Scientist: The target is a bacterial integrase SAM-like N-terminal domain-containing protein.

Target sequence: MNEQKQLSEVIDLWKIDKKQYVKKSSFSAYTLLIENHLLPNFGNKIAIEEADVQNFVFQKLETGLSHKTIKDILIVLKMILKFGAKNKWLQYTPFDIQFPTEREKHTIEVLTKSDQKK

Starting nanobody sequence: QVQLQESGGGLVQAGGSLRLSCAASGRTVSDFTMGWFRQAPGTEREFVAAIIGFDGDTYYADSVKGRFTISIDKAKNTVYLQMNSLKPEDTAVYYCAANDLLLVSGPYDYWGQGTQVTVSS

The predicted pose of the binder on its target:
């Protein structure tokens, strides 16, 4: 019989396990990503589907987060899900998440052409 | 805990290719996100590429996408940066780095000593 857990419960157990392997200052990086992004969006979920993660990525891109930051959030999510699946608390299927090609930051066709490189 | 040694730098003409190597010792590269950074004189160190050791996902700076490829050979515990279509602006000291948080952003706590790449026009 599987003992299902919400993601928030798996996160708590993952944190206890992970703290044994990382420095305190490095562990704060995980905590920020978890508290600002994973808990609010997934904390009460028992199952996390690829479509939900894809929608989350599009939503975060719209708020102005960089691809790099969002990819870090997904890395932490993956670690937690693998940990939960290893302990039979949830199921994990690897995600195939699409990131749109990043467009030019300079939205301006004003001037431009030759001197954008300094 | 882990020691990194770059090799493979040198002088190359624009349009040419080089492959950088980063040999790791002490721990397996699978435990880390491995990255390449570069620094030209008078500039800040900039991110080039990263690979996540346990799943092989890769990440590139926009300036090198399509030209550079990062890879891992787990049997040799070595990370590579294949650099194609080199341009003079790629001239820099290239550093191998590792972070054991597995994040692309870092922090990267382990660094090699760097290898010079010079691209002549």
């Amino acid at each position: 019989m599987n003992e299902q857990k919400q993601l928030s419960e798996v996160i708590d157990l993952w944190k206890i396990d992970k703290k044994q392997y990382v420095k305190k200052s490095s562990f704060s990086a995980y905590t920020l990503l978890i508290e600002n992004h994973l808990l609010p969006n997934f904390g009460n979920k028992i199952a996390i589907e690829e479509a939900d993660v894809q929608n989350f990525v599009f939503q975060k891109l719209e708020t102005g987060l960089s691809h790099k930051t969002i990819k870090d959030i997904l890395i932490v999510l993956k670690m937690i899900l693998k940990f939960g699946a290893k302990n039979k608390w949830l199921q994990y299927t690897p995600f195939d998440i699409q990131f749109p090609t990043e467009r030019e930051k300079h939205t301006i066709e004003v001037l431009t052409k030759s001197d954008q490189k300094k | 805990q882990v020691q990194l040694q770059e090799s493979g730098g040198g002088l190359v003409q624009a349009g040419g290719s080089l492959r950088l190597s980063c040999a790791a010792s002490g721990r397996t590269v699978s435990d880390f996100t491995m990255g390449w950074f570069r620094q030209a004189p008078g500039t800040e160190r900039e991110f080039v590429a990263a690979i996540i050791g346990f799943d092989g996902d890769t990440y590139y700076a926009d300036s090198v996408k399509g030209r550079f490829t990062i890879s891992i050979d787990k049997a040799k515990n070595t990370v590579y940066l294949q650099m194609n279509s080199l341009k003079p602006e790629d001239t820099a000291v290239y550093y191998c780095a590792a972070n054991d948080l597995l994040l692309v952003s870092g922090p990267y706590d382990y660094w090699g000593q760097g290898t010079q790449v010079t691209v002549s026009s």

All the complexes here are computed models, so the binding outcomes are predictions rather than measurements.

How does the binder substitution D55N look for binding?

Colleague: Poor; predicted binding deteriorates sharply. D55, in CDR2, forms a salt bridge with the target's K78. Asparagine is about the same size but neutral, and the mutant has no reliable placement on the target. That suggests the negative charge matters here. D55 stays.

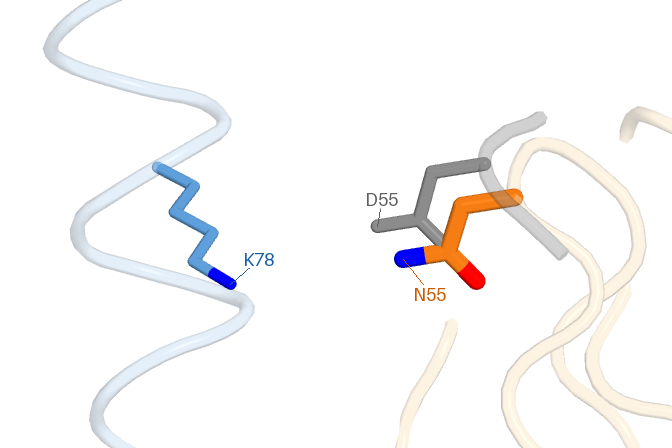
D55N beside target K78, with the old side chain in gray, the new one in orange and the target in blue. In every panel, a dashed line is a polar contact in that particular model; the text counts only contacts that most of the models share.

Scientist: How does the L101F mutant fare compared with the running best?

Colleague: It is predicted to fare far worse. In CDR3, L101 rests against target V22, S26 and Y30, and its backbone hydrogen-bonds to Y30. Phenylalanine is also hydrophobic, yet no convincing complex emerges. Its rigid ring may fit this surface poorly, and the substitution is dropped.

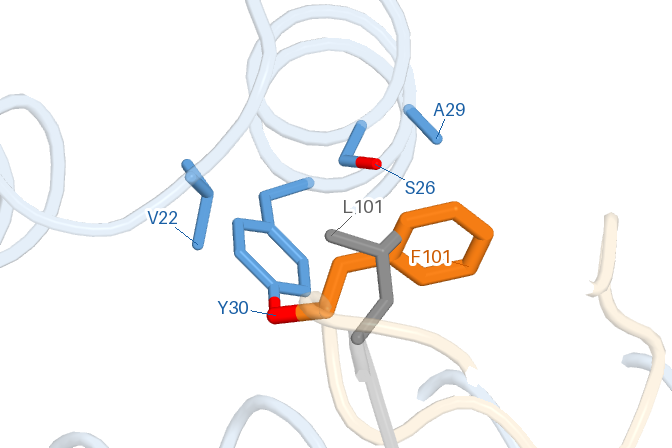
L101F with target V22, S26, A29 and Y30.

Scientist: Would L103K hurt the binder's grip on the target?

Colleague: Yes, it is expected to weaken binding greatly. L103 in CDR3 nestles among target Y30, L33, D72 and I75, whereas the mutant's position is uncertain. Lysine might seem a partner for D72, but the rest of that patch is largely nonpolar, and burying a charge there is probably costly. Leucine stays.

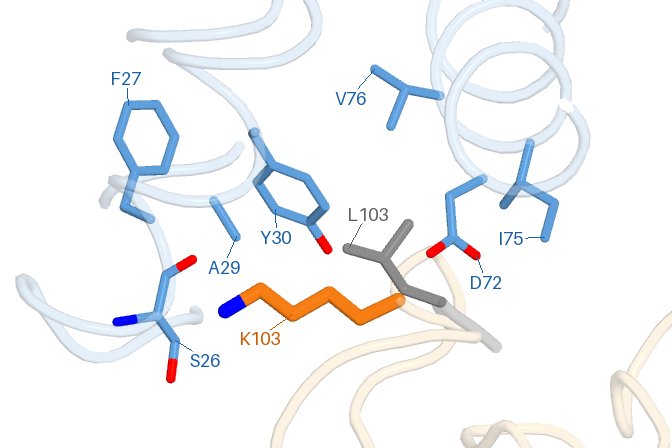
L103K laid onto the earlier design's pose, with target residues including Y30, D72, I75 and V76.

Scientist: How does D100N look for binding?

Colleague: Unremarkable, with predicted binding about the same. D100 in CDR3 only grazes target Y30, and asparagine makes similarly faint contact with target K18, Y21 and Y30. This charge seems dispensable, unlike the one at binder position 55. With nothing gained, the starting design remains the running best.

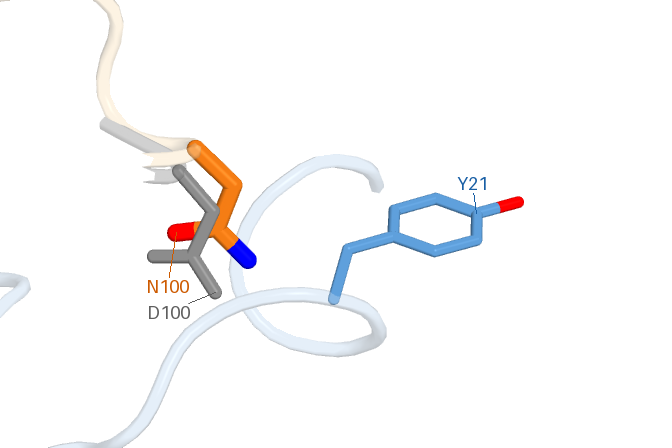
D100N near target Y21.

Scientist: How does the P107A mutant compare with the running best?

Colleague: It fares worse in the prediction and is set aside. P107 in CDR3 has no lasting contact with the target, yet with alanine the binder has no dependable placement. The contacts don't explain this. Proline restricts the backbone, so it may help hold the loop in shape.

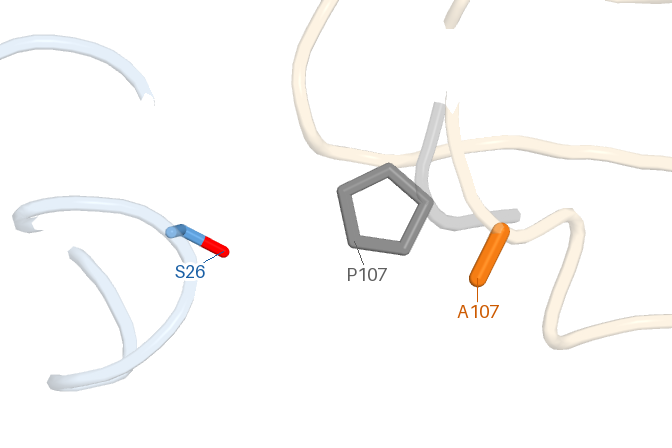
P107A near target S26.

Scientist: Would D100E hurt the binder's grip?

Colleague: No, it is predicted to improve it. Glutamate keeps the charge at this CDR3 position and reaches one carbon farther, but it still only brushes target Y30. Elsewhere, the binder's framework residue F47 comes to rest against target K68. The benefit may be indirect, since the local contacts hardly change. D100E is carried into the running best.

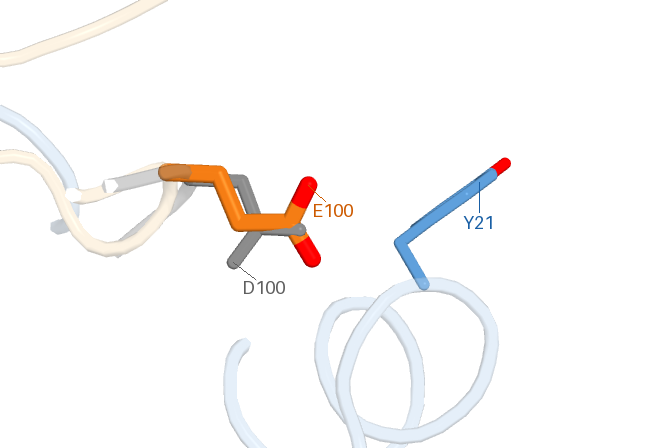
D100E near target Y21.

Scientist: On that background, how does P107D look for binding?

Colleague: Poor; modelled binding deteriorates. Neither proline nor aspartate makes a consistent target contact from this CDR3 position, so no lost interaction accounts for it. Alanine and aspartate both falling short fits the idea that proline shapes the loop. P107 stays.

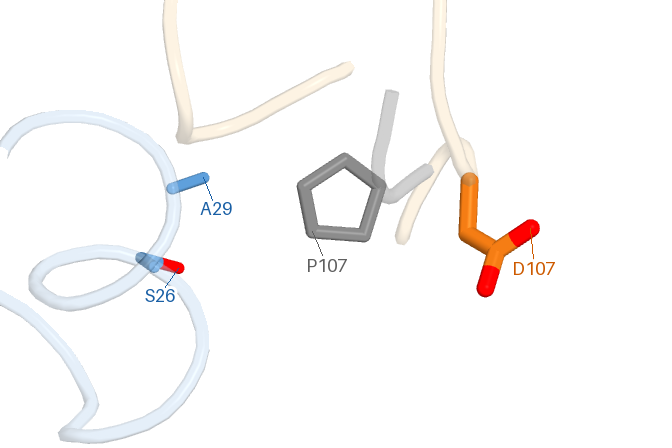
P107D with target S26 and A29.

Scientist: Briefly, how does the N99S mutant fare against the running best?

Colleague: It is predicted to fare far better. Neither asparagine nor serine at this CDR3 position steadily touches the target. The differences lie elsewhere: the backbone of binder T58 gains a hydrogen bond to target K71, while binder F47 loses its contact with target K68. The smaller side chain may let the binder settle more favorably, though that is an inference. The running best now carries N99S and D100E.

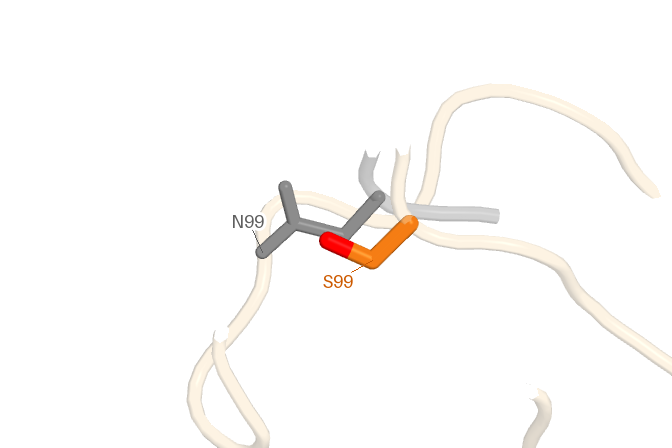
N99S, with no target residue close enough to be drawn.

Scientist: Would L101F hurt the grip now that those substitutions are in place?

Colleague: Yes, predicted binding again weakens greatly. In this background, L101 lies against target S26 and Y30, with its backbone hydrogen-bonded to Y30. Phenylalanine preserves all that and also reaches target A29, but its CDR3 neighbor L102 loses contact with target M79. Accommodating the ring may strain the loop, so an added contact need not be a gain. The running best is unchanged.

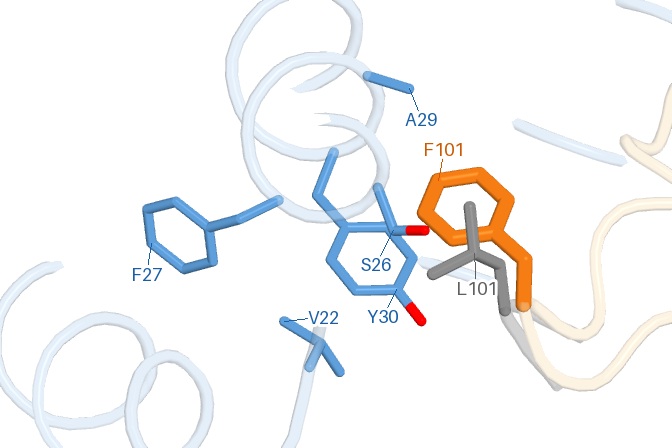
L101F with target V22, S26, F27, A29 and Y30.

Scientist: How does L103T look for binding?

Colleague: Poor, with a large predicted loss. In the running best, this CDR3 leucine leans on target D72, and with threonine no trustworthy arrangement emerges. Threonine is shorter and more polar. Taken with the lysine result, this suggests the site needs leucine's nonpolar bulk, and L103 is retained.

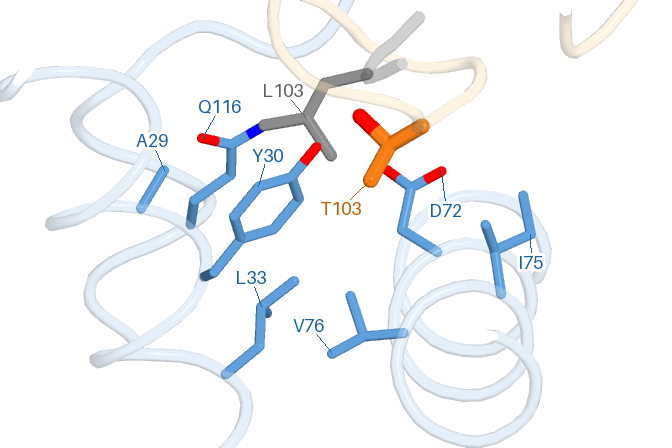
L103T among target residues including Y30, L33, D72 and I75.

Scientist: How does the F32L mutant fare beside the running best?

Colleague: Far worse, by prediction. Position 32 is in CDR1, and neither residue there holds a contact with the target. Even so, the binder shifts. Its F54 leaves target I75, its D57 loses a salt bridge with target K71, and the backbone hydrogen bond to target Y30 passes from binder L101 to L102. The F32 ring may support the binding loops from within, and it stays.

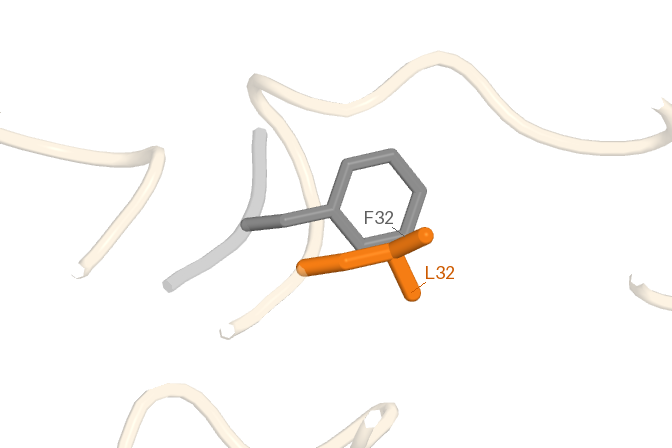
F32L, with no target residue near enough to appear.

Scientist: Would V104Y hurt the binder's grip on the target?

Colleague: Yes, it is expected to weaken binding severely. Like valine, tyrosine at this CDR3 position sits against target K68 and makes a backbone hydrogen bond to target D72. But the binder moves, and although its L101 gains contact with target A29, CDR2 suffers. Binder D57 and T58 lose their salt bridge and backbone hydrogen bond to target K71, and binder Y59 parts from target K68. The large ring probably displaces that loop, so valine stays.

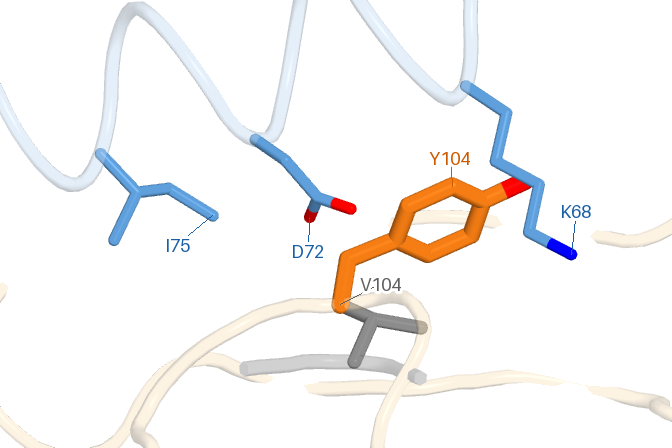
V104Y with target K68, D72 and I75.

Scientist: How does L101W look for binding?

Colleague: Poor; computed binding falls steeply. Leucine's packing against target S26 and Y30, and its backbone bond to Y30, give way to a complex too uncertain to interpret. Tryptophan follows phenylalanine here, which suggests that broad, rigid rings suit this CDR3 position badly. It is not kept.

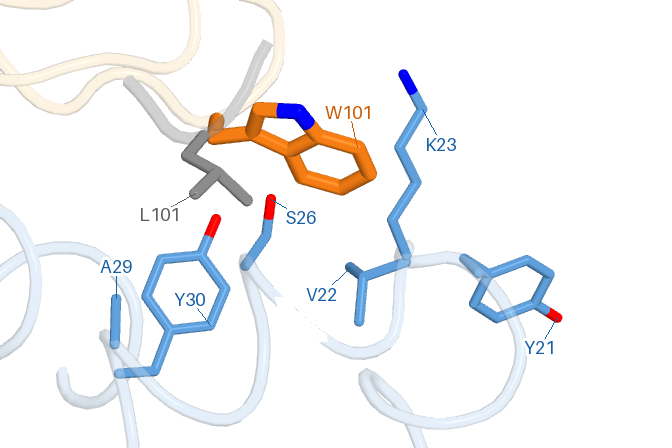
L101W with target Y21, V22, K23, S26, A29 and Y30.

Scientist: How does the D55Y mutant compare with the running best?

Colleague: It fares far worse in the prediction. Tyrosine cannot replace the salt bridge from CDR2 to target K78, and the mutant finds no well-defined position. Both a small neutral residue and a large one do badly here, so the missing charge is the likeliest shared cause. D55 remains.

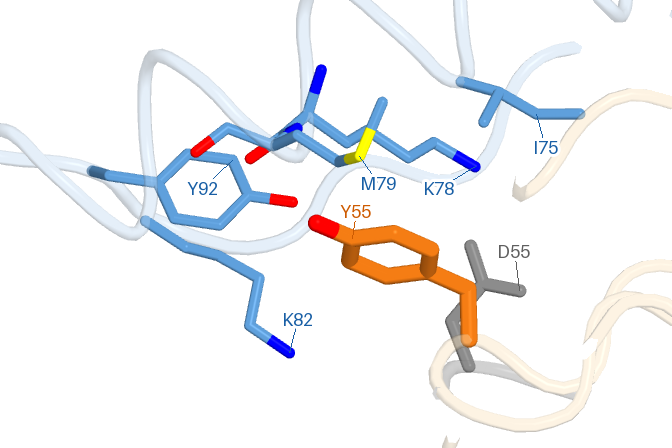
D55Y laid onto the earlier design's pose, with target I75, K78, M79, K82 and Y92.

Scientist: Would V104P hurt the grip?

Colleague: Yes, predicted binding is much weaker. V104 touches target K68 and hydrogen-bonds through its backbone to target D72, while the proline mutant cannot be placed with confidence. Proline has no backbone amide hydrogen to donate, so it plausibly removes that bond and may also bend CDR3. Valine is retained.

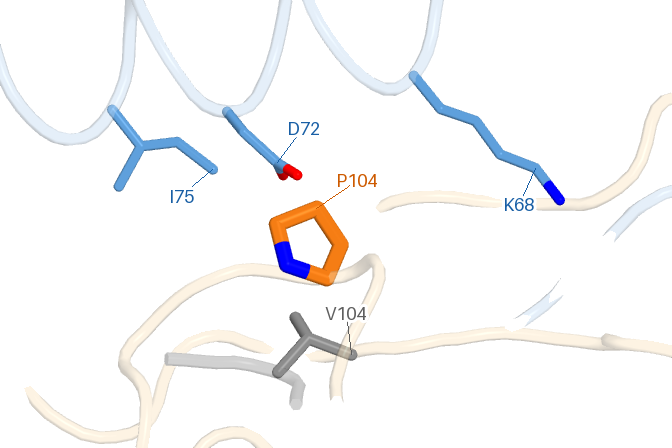
V104P with target K68, D72 and I75.

Scientist: How does F54R look for binding?

Colleague: Poor; modelled binding deteriorates greatly. F54 in CDR2 lies along a target helix, against I75, K78, M79 and K82. With arginine there is no credible bound arrangement. The ring probably suits the nonpolar side chains and the lysines' carbon stems, whereas arginine would bring positive charge to an already positive patch. F54 stays.

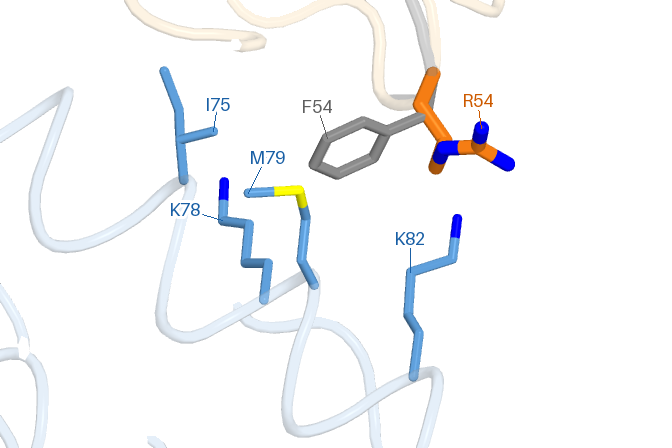
F54R laid onto the earlier design's pose, with target I75, K78, M79 and K82.

Scientist: How does the L101R mutant fare compared with the running best?

Colleague: It is predicted to fare better. Arginine keeps leucine's packing against target S26 and Y30 and the backbone bond to Y30. It adds contact with target A29 and hydrogen bonds to target S25 and S26. Nearby in CDR3, L103 gains contact with target I75, while L102 loses target M79.

That same loss accompanies phenylalanine, so it is unlikely to explain that mutant's decline alone. Arginine is large too, but its flexible stem and polar tip seem to suit this partly polar surface better than a ring does. L101R is carried forward.

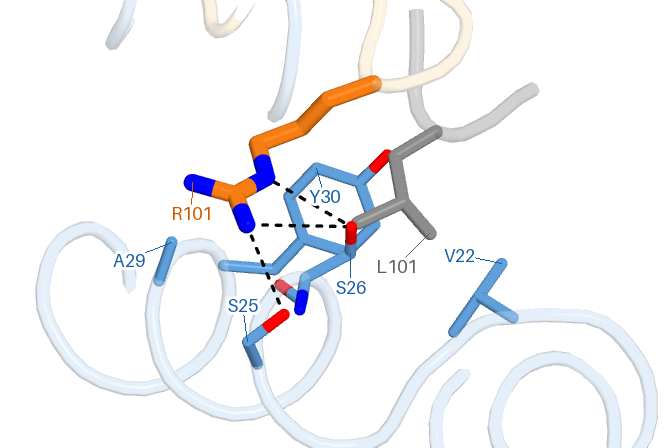
L101R with target V22, S25, S26, A29 and Y30.

Scientist: Which design is best overall?

Colleague: The one combining N99S, D100E and L101R. It is predicted to bind far better than the starting nanobody, and its interface is modelled with confidence.

Final sequence: QVQLQESGGGLVQAGGSLRLSCAASGRTVSDFTMGWFRQAPGTEREFVAAIIGFDGDTYYADSVKGRFTISIDKAKNTVYLQMNSLKPEDTAVYYCAASERLLVSGPYDYWGQGTQVTVSS

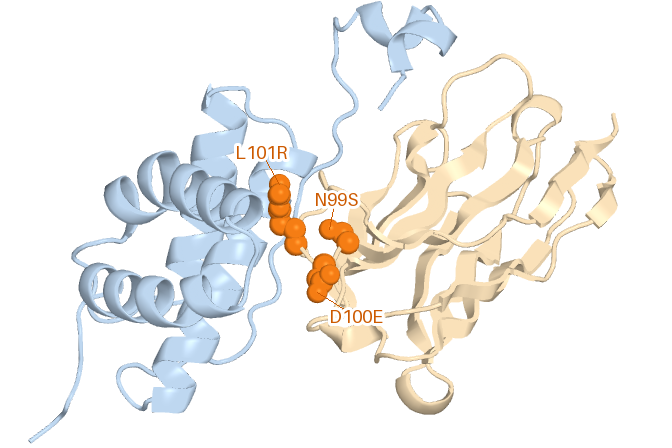
The whole final complex, with the target in pale blue, the binder in pale orange and the N99S, D100E and L101R side chains as orange spheres.

Scientist: What does this target want from a binder?

Colleague: The predictions favor an acidic, aromatic CDR2 facing the target's lysine-rich helix. Binder D55 pairs with target K78, and binder F54 covers target I75, K78, M79 and K82. Binder I52, D57, T58 and Y59 also contact that helix, though no substitution probes them.

In CDR3, they favor a flexible, hydrogen-bonding arginine at 101 beside target S25, S26 and Y30, and a nonpolar leucine at 103 against target Y30, D72 and I75. A compact valine at 104 meets target K68, and both its backbone and binder S105 hydrogen-bond to target D72. Binder positions with little or no target contact matter too, with S99, E100, F32 and P107 preferred, perhaps for their effects on loop shape.

In the binder, the predictions argue against neutralizing 55, placing positive charge at 54 or 103, using a short polar residue at 103, putting aromatic rings at 101 or 104, and blocking the backbone hydrogen bond at 104 with proline.